Target: putative toxin-antitoxin system toxin component, PIN family, from bacteria.

Target sequence: MKIFFDTNVVVSAIITRGFSFDVIKDSIYKHEVFYTAYLLKEVQKVLSTKFPVSDKTIKNAVSLLKKYFIEGKTSPTIDKICRDPDDNQILADAVANEIEILITADKDLLVFKKYKGITIILPKDYWKL

Starting minibinder: MHEELKRLLRQNGENPGDRELRSRVRAEVFSIGRRDPSQFPTLKRIAEMFIARFPQVAFDLEMMLQDLEEELESR

In silico complex, binder last:
Amino acid sequence: MKIFFDTNVVVSAIITRGFSFDVIKDSIYKHEVFYTAYLLKEVQKVLSTKFPVSDKTIKNAVSLLKKYFIEGKTSPTIDKICRDPDDNQILADAVANEIEILITADKDLLVFKKYKGITIILPKDYWKL
Amino acid sequence: MHEELKRLLRQNGENPGDRELRSRVRAEVFSIGRRDPSQFPTLKRIAEMFIARFPQVAFDLEMMLQDLEEELESR
């Protein structure tokens, strides 16, 4: 399946090496996991501004994401359906890359359940696929 | 050499969801590298053998190796 993770799920995986990390680790083996330039930019921004991690740690994490994830396209077209512009860009990127499953803990995204053929689920619901 | 590490890596690859095994692998690798930083190339080569055999732990093992390398370079 084509899978996309939102920024905060990826950041949580890198920082905690916990539940979100286990989901990502399994998904890159069993499925096709995508990244976009926008996603990577947001992940780097959050890691550098909100966590006490070195620039080298950030660069290394991004390098591994690029190695194990499939490069997708950042969408130039964004529907404004959420208040948060970041949520709108994530949805637009998911549509542009024909994503089947969007994994997020963001209630603003989860409320849609399905959006343009994309099923939106919590990380814990990954194991039900 | 490093037969205990190889045994732990095999167990981790056969049980990729077991967080205790992941922790034991990490502890052994870091213990070896902290005691003797010159072992890092050997630790990397050993881990890469298991990455090829057990793709389910590849992402985990590579991130672990990067963490150790950064720690050793910061000394």

All structures and binding effects here are predictions from modelled interfaces, not measurements.

## Mutant 1

Q: What does E62K do to the starting binder?

A: It is predicted to bind more weakly. The binder's Glu62, on helix 4, forms a salt bridge with target Lys67 and a hydrogen bond with Tyr68. Lysine still lies against target Leu64 and Tyr68, but loses both bonds and probably repels Lys67. The starting design remains the current lead.

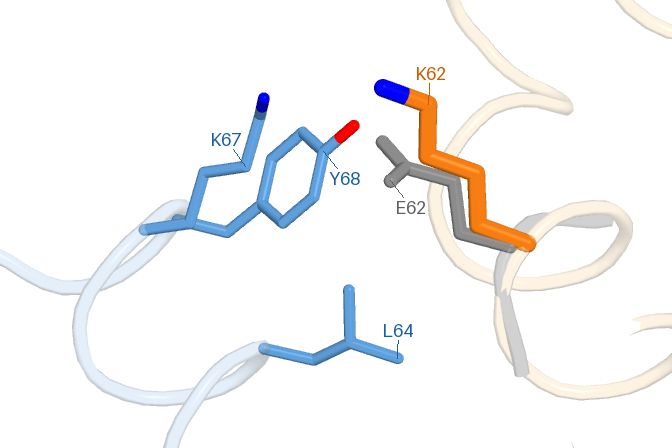
E62K beside target Leu64, Lys67 and Tyr68, with the old side chain gray, the new one orange and target residues blue. Dashes in these pictures mark polar contacts in a single prediction; some don't hold up in repeat predictions, and the text doesn't count them.

## Mutant 2

Q: How does D60K/E62K/E73Q fare?

A: It is far less likely to bind, by the model. The replaced helix 4 acids pair with target Lys25, Lys67 and Lys56, respectively. The mutant has no reliable placement, so its contacts are unknown, but removing negative charge and adding positive plausibly suits these lysines poorly.

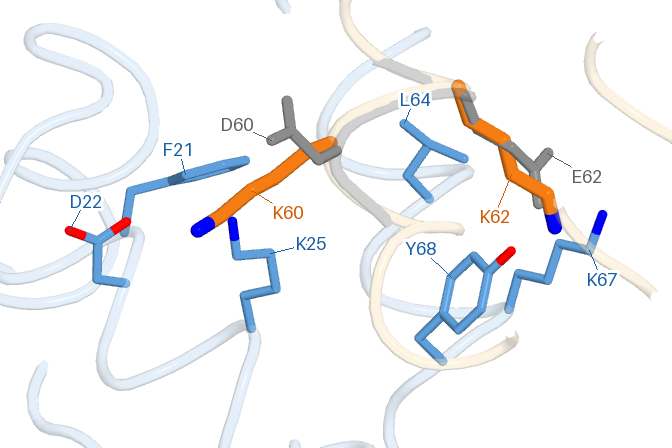
D60K and E62K overlaid on the earlier pose, near target Lys25 and Lys67.

## Mutant 3

Q: What happens with M63F?

A: The mutant is predicted to bind more tightly. Met63, on the binder's helix 4, rests against target Arg17, Phe21 and Leu64. Phenylalanine keeps these neighbours and reaches Ala61, suggesting that a broad, rigid ring fills this largely nonpolar site better. Nearby, binder Phe59 trades contact with target Leu64 for Lys25. This becomes the current lead.

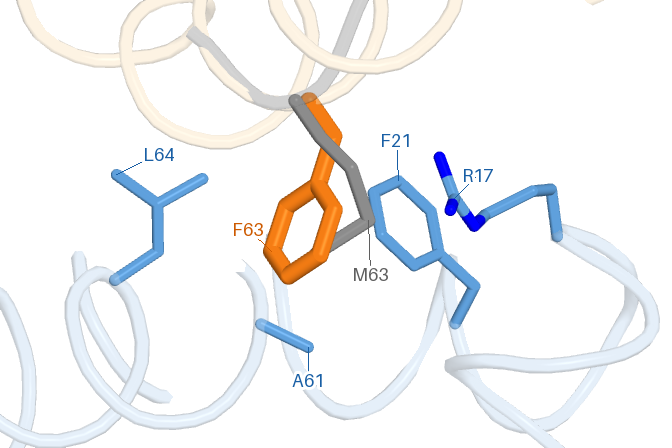
M63F among target Arg17, Phe21, Ala61 and Leu64.

## Mutant 4

Q: Where does R19P/E48D/A52S leave the binder?

A: It comes out far ahead in the prediction. On helix 2, proline gives up Arg19's salt bridge with target Asp22. On helix 3, Asp48 pairs with target Lys67, which the longer glutamate did not steadily do, while position 52 stays out of contact.

Binder Ile51 now meets target Tyr68, and Gln56 meets target Lys25. Binder Arg26 no longer sits near the like-charged target Arg17, though binder Pro16 and Arg22 lose hydrogen bonds. The binder may be seated better, but no single change can be credited. All three join M63F in the current lead.

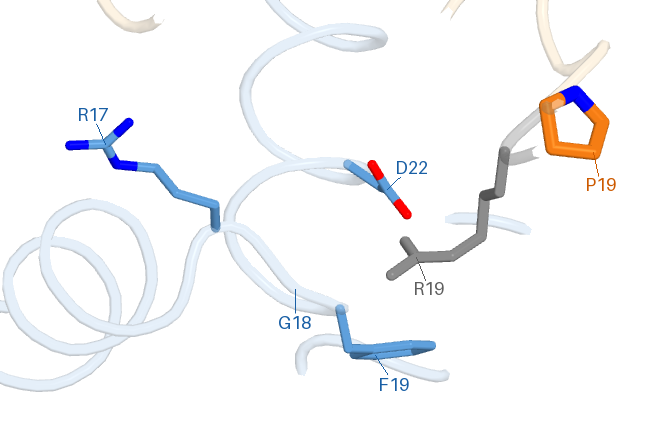
R19P near target Arg17, Gly18, Phe19 and Asp22.

## Mutant 5

Q: What is the effect of F63H?

A: Predicted binding is much weaker. In the current lead, Phe63 nestles among target Ile14, Arg17, Phe21, Ala61 and Leu64, and makes a backbone hydrogen bond with Arg17. Histidine holds no lasting contact, and the binder docks differently. Its smaller, more polar ring probably cannot anchor here.

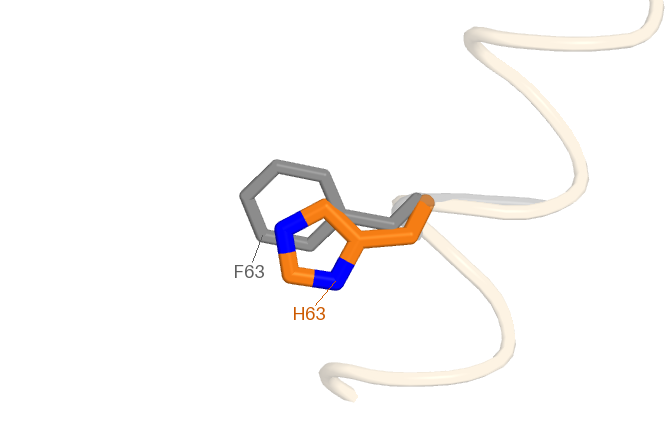
F63H, with the earlier binder superimposed on the mutant's pose.

## Mutant 6

Q: How does D48E/F63Y/E73P compare with the current lead?

A: It falls far behind in the prediction. Binder Glu48 loses the salt bridge to target Lys67, and Pro73 the one to Lys56. Tyr63 stays in the nonpolar site and hydrogen-bonds to the backbone of target Ala61, but loses Ile14 and the bond to Arg17. Proline can also disrupt a helix, so the loss cannot be assigned to tyrosine alone.

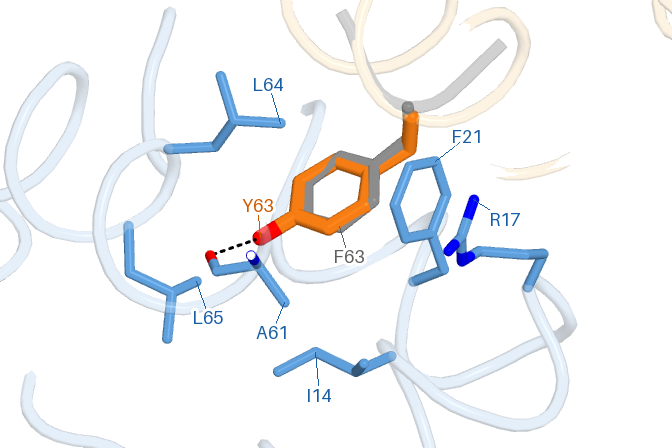
F63Y among target Ile14, Arg17, Phe21, Ala61, Leu64 and Leu65.

## Mutant 7

Q: What follows from Q56H?

A: Predicted binding is about the same. Near the start of helix 4, histidine lies against target Lys25 and Tyr29 just as glutamine does, so either polar side chain seems adequate. Binder Ile51 and Glu62 add contact with target Lys67 to no clear benefit, and the current lead stays.

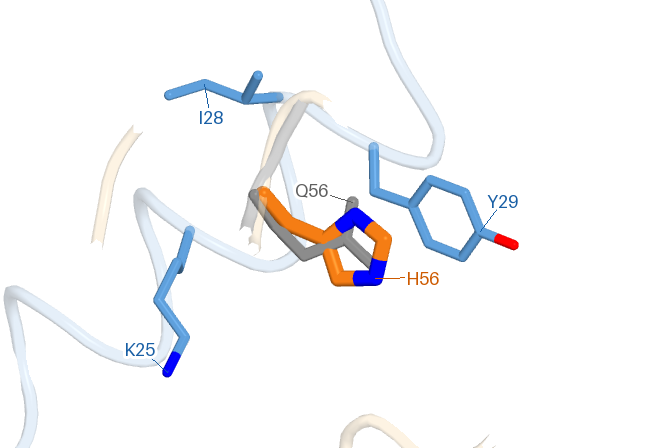
Q56H beside target Lys25, Ile28 and Tyr29.

## Mutant 8

Q: What does D67N do?

A: By the model, it makes binding much less likely. Asp67, on the binder's helix 4, forms a salt bridge with target Arg17, which asparagine only grazes. The two side chains are similar in size, so charge is probably what matters. Further away, binder Asp48, Ile51 and Gln56 lose their contacts with target Lys67, Tyr68 and Lys25, respectively.

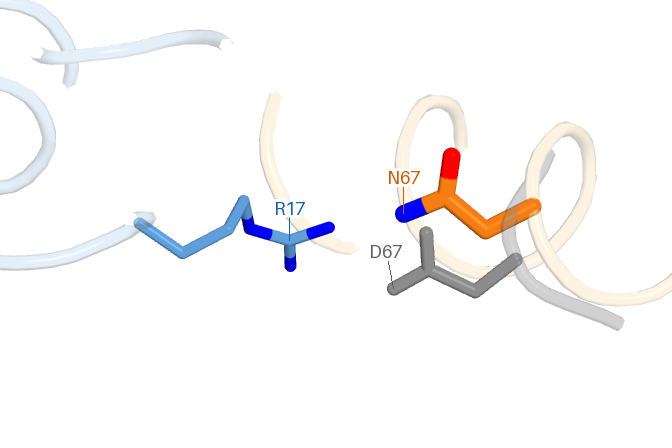
D67N beside target Arg17.

## Mutant 9

Q: What becomes of the binder with I51M/E62R/F63I?

A: It comes out far behind in the prediction. The model finds no dependable binding arrangement, so new contacts cannot be read. The changes replace Ile51, which touches target Tyr68, make position 62 positive where it faced target Lys67, and remove the ring at 63. The last two are plausible causes, though neither is isolated.

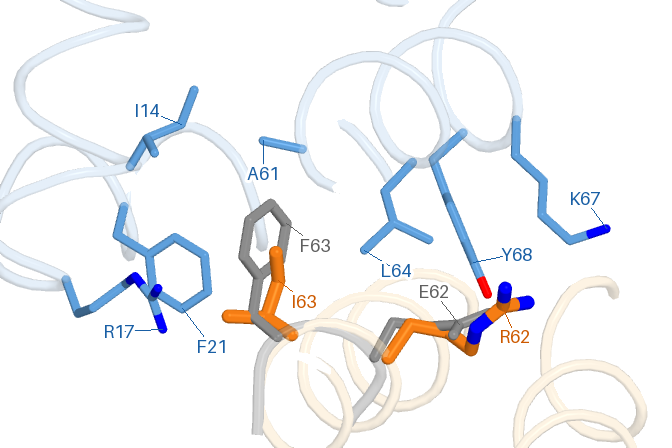
F63I and E62R, with target residues including Phe21, Leu64, Lys67 and Tyr68.

## Mutant 10

Q: How does E69L affect binding?

A: The mutant is predicted to bind much more weakly. Glu69, late in the binder's helix 4, pairs with target Lys56, whereas leucine finds no stable partner. The contacts of binder Asp48, Ile51 and Gln56 lost with D67N disappear again, so this charge pair may help seat the whole binder.

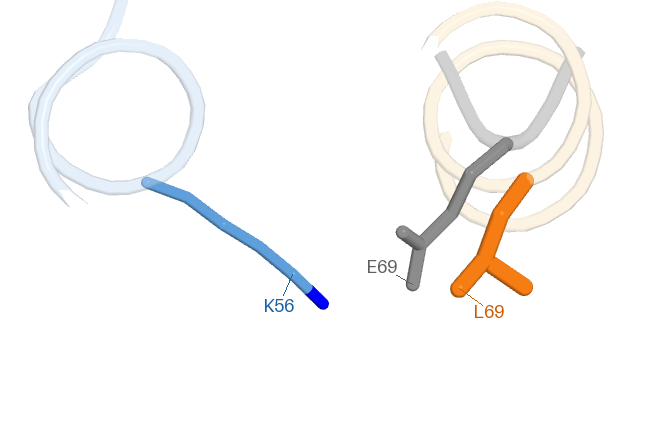
E69L near target Lys56.

## Mutant 11

Q: What is the outcome of R53L/E70L/E73L?

A: This mutant is far less likely to bind, by the model. Binder Leu70 rests on target Lys56 and Thr57 but lacks glutamate's hydrogen bond to Thr57. Leu73 merely brushes Lys56, with no salt bridge, and Leu53 loses a faint contact with target Tyr29. The same Asp48, Ile51 and Gln56 contacts go too. Nonpolar contact seems a poor substitute for polar bonds at this end of helix 4.

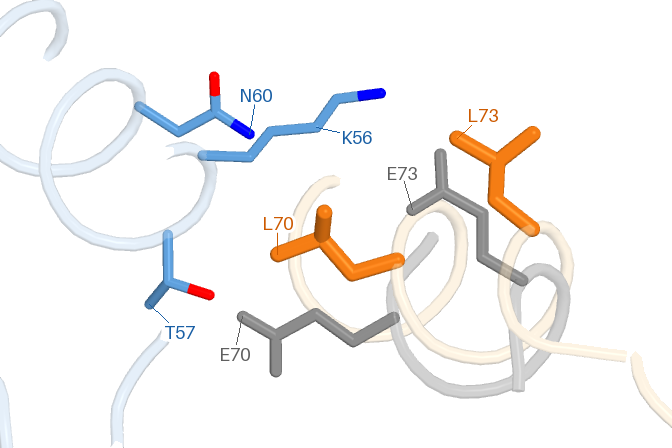
E70L and E73L near target Lys56, Thr57 and Asn60.

## Mutant 12

Q: How does the model judge P55A/Q66L/D67E?

A: It predicts weaker binding. Binder Ala55 loses proline's contact with target Tyr29 and only skims Ile28 and Tyr68. Leu66 lies against target Thr57, Asn60 and Ala61, but cannot make glutamine's hydrogen bonds to Asn60 and the Ala61 backbone. Glu67 preserves the salt bridge with target Arg17, so the other two changes are likelier causes.

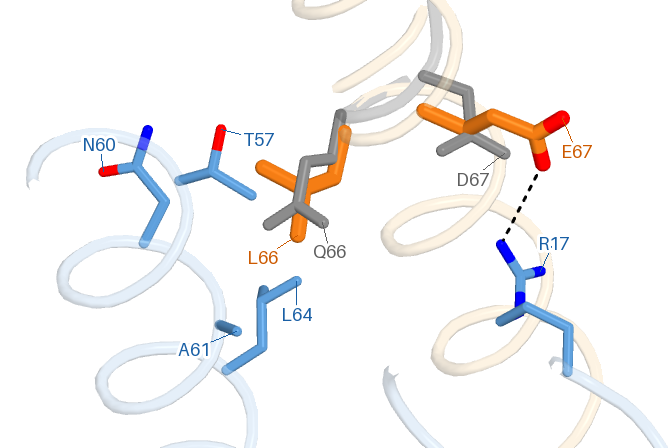
Q66L and D67E with target Arg17, Thr57, Asn60, Ala61 and Leu64.

## Mutant 13

Q: What happens with I51L/A58S/Q66R?

A: Binding is predicted to be far weaker. Binder Leu51 and Ser58 both keep contact with target Tyr68, and the serine adds hydrogen bonding to it. Arg66 trades glutamine's hydrogen bonds for one to the backbone of target Ile14, bringing positive charge close to target Arg17. Binder Phe63 also loses touch with target Ala61. Repulsion and a disturbed nonpolar site may outweigh the new bonds.

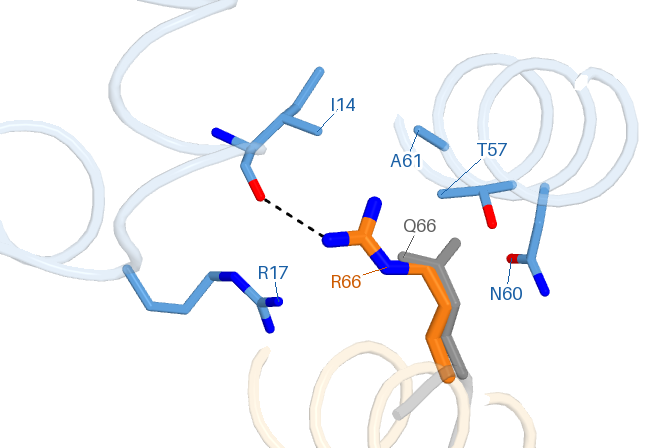
Q66R among target Ile14, Arg17, Thr57, Asn60 and Ala61.

## Mutant 14

Q: Where does R53E stand against the current lead?

A: It comes out roughly level in the prediction. At this helix 3 position, arginine and glutamate both make only glancing contact with target Tyr29. Reversing a charge probably matters little without a charged partner nearby. The change is not kept.

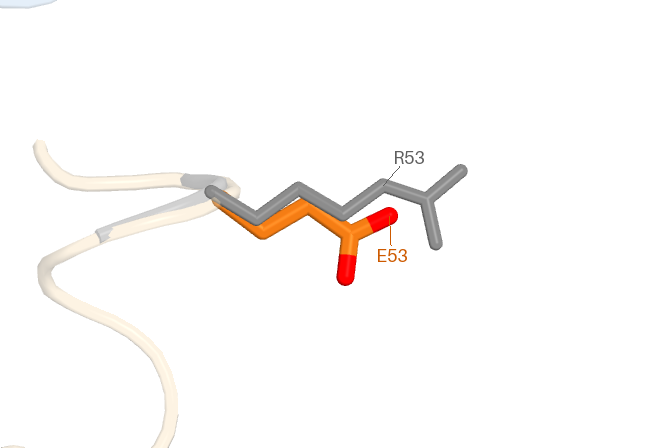
R53E, with no target residue near enough to show.

## Mutant 15

Q: What does F63V do?

A: The mutant is predicted to bind far more weakly. Valine still touches target Arg17 and Phe21, but not Ile14, Ala61 or Leu64, and the backbone hydrogen bond is gone. Binder Phe59 also loses target Ile24, and Gln66 its bond to target Asn60. Being nonpolar is apparently not enough: the side chain must also fill the site.

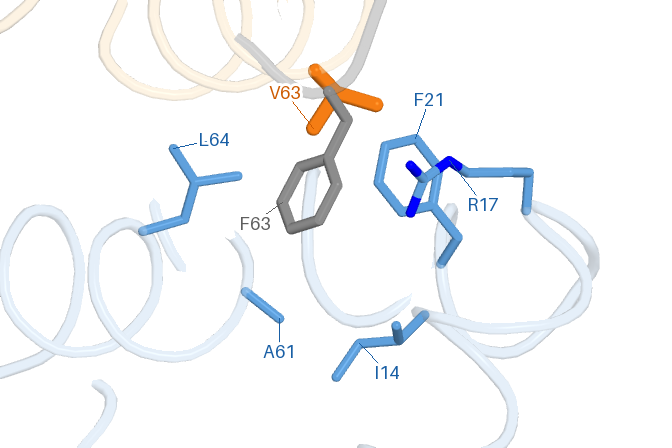
F63V among target Ile14, Arg17, Phe21, Ala61 and Leu64.

## Mutant 16

Q: How does I51M/A58H/E62F fare?

A: By the model, it is much less likely to bind. Binder Met51 and His58 both extend to target Lys67 while still touching Tyr68, to which the histidine hydrogen-bonds. Phe62 lies against target Asn60 and Leu64 without glutamate's polar bonds. Binder Asp48 loses its salt bridge too, and Phe63 loses target Ala61 and its bond to Arg17. The combined bulk may shift the binder.

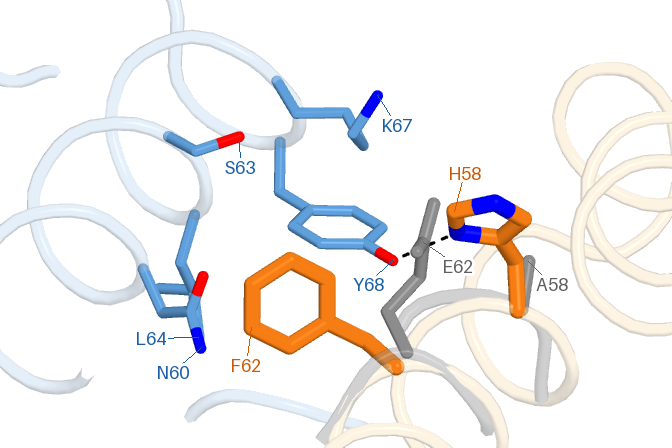
E62F and A58H near target Asn60, Leu64, Lys67 and Tyr68.

## Mutant 17

Q: What is the effect of D60E/E62S/E69D?

A: The prediction is essentially unchanged, and the current lead stays. Binder Glu60 and Asp69 keep the salt bridges to target Lys25 and Lys56. Glu60 also reaches target Phe21, though it nears the like-charged Asp22, with which binder Arg22 now pairs. Ser62 touches only target Leu64. Glutamate's bonds at 62 therefore seem dispensable here, perhaps offset by the new contacts.

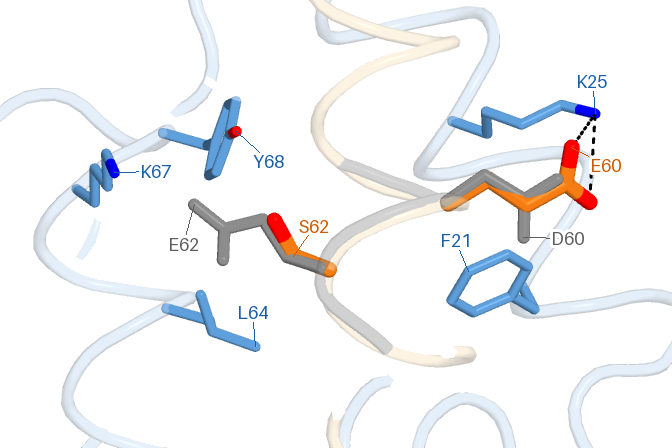
E62S and D60E with target Phe21, Lys25, Leu64, Lys67 and Tyr68.

## What the target wants

The best design is mutant 4, carrying R19P/E48D/A52S/M63F, and it is predicted to bind far more tightly than the starting binder.

Final sequence: MHEELKRLLRQNGENPGDPELRSRVRAEVFSIGRRDPSQFPTLKRIADMFISRFPQVAFDLEFMLQDLEEELESR

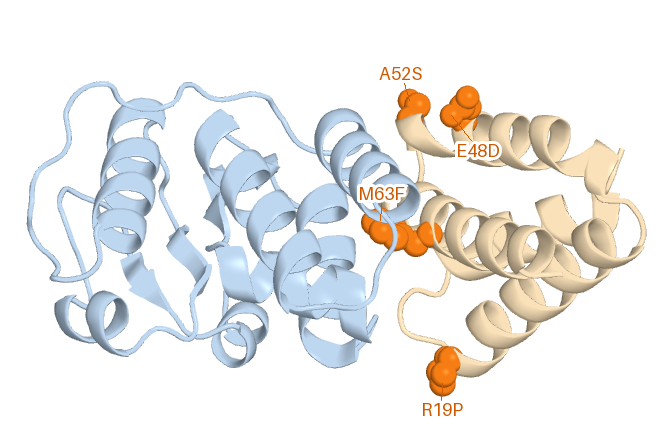
The final complex, with the target pale blue, the binder pale orange and side chains that differ from the start as orange spheres.

The predictions favor a nonpolar centre on the binder's helix 4, edged with acids. Phenylalanine is the best residue tried at 63, filling the site around target Phe21, Ala61 and Leu64. Binder Phe59, never varied, covers the adjoining patch that includes target Ile24, Ile28 and Tyr68.

Around this centre, the model favors negative charge at binder 67, facing target Arg17, and at 69, facing target Lys56. Binder Asp48, Asp60, Glu62 and Glu73 also pair with target lysines, while Gln66 and Glu70 supply hydrogen bonds, though most of these were changed only in combination. There appears to be latitude at binder 53 and 56 and, within the combination tried, for serine at 62 and either acid at 60 and 69.

The predictions argue against a small or polar side chain at 63, neutral replacements at 67 or 69, and positive charge facing the target's lysines or Arg17.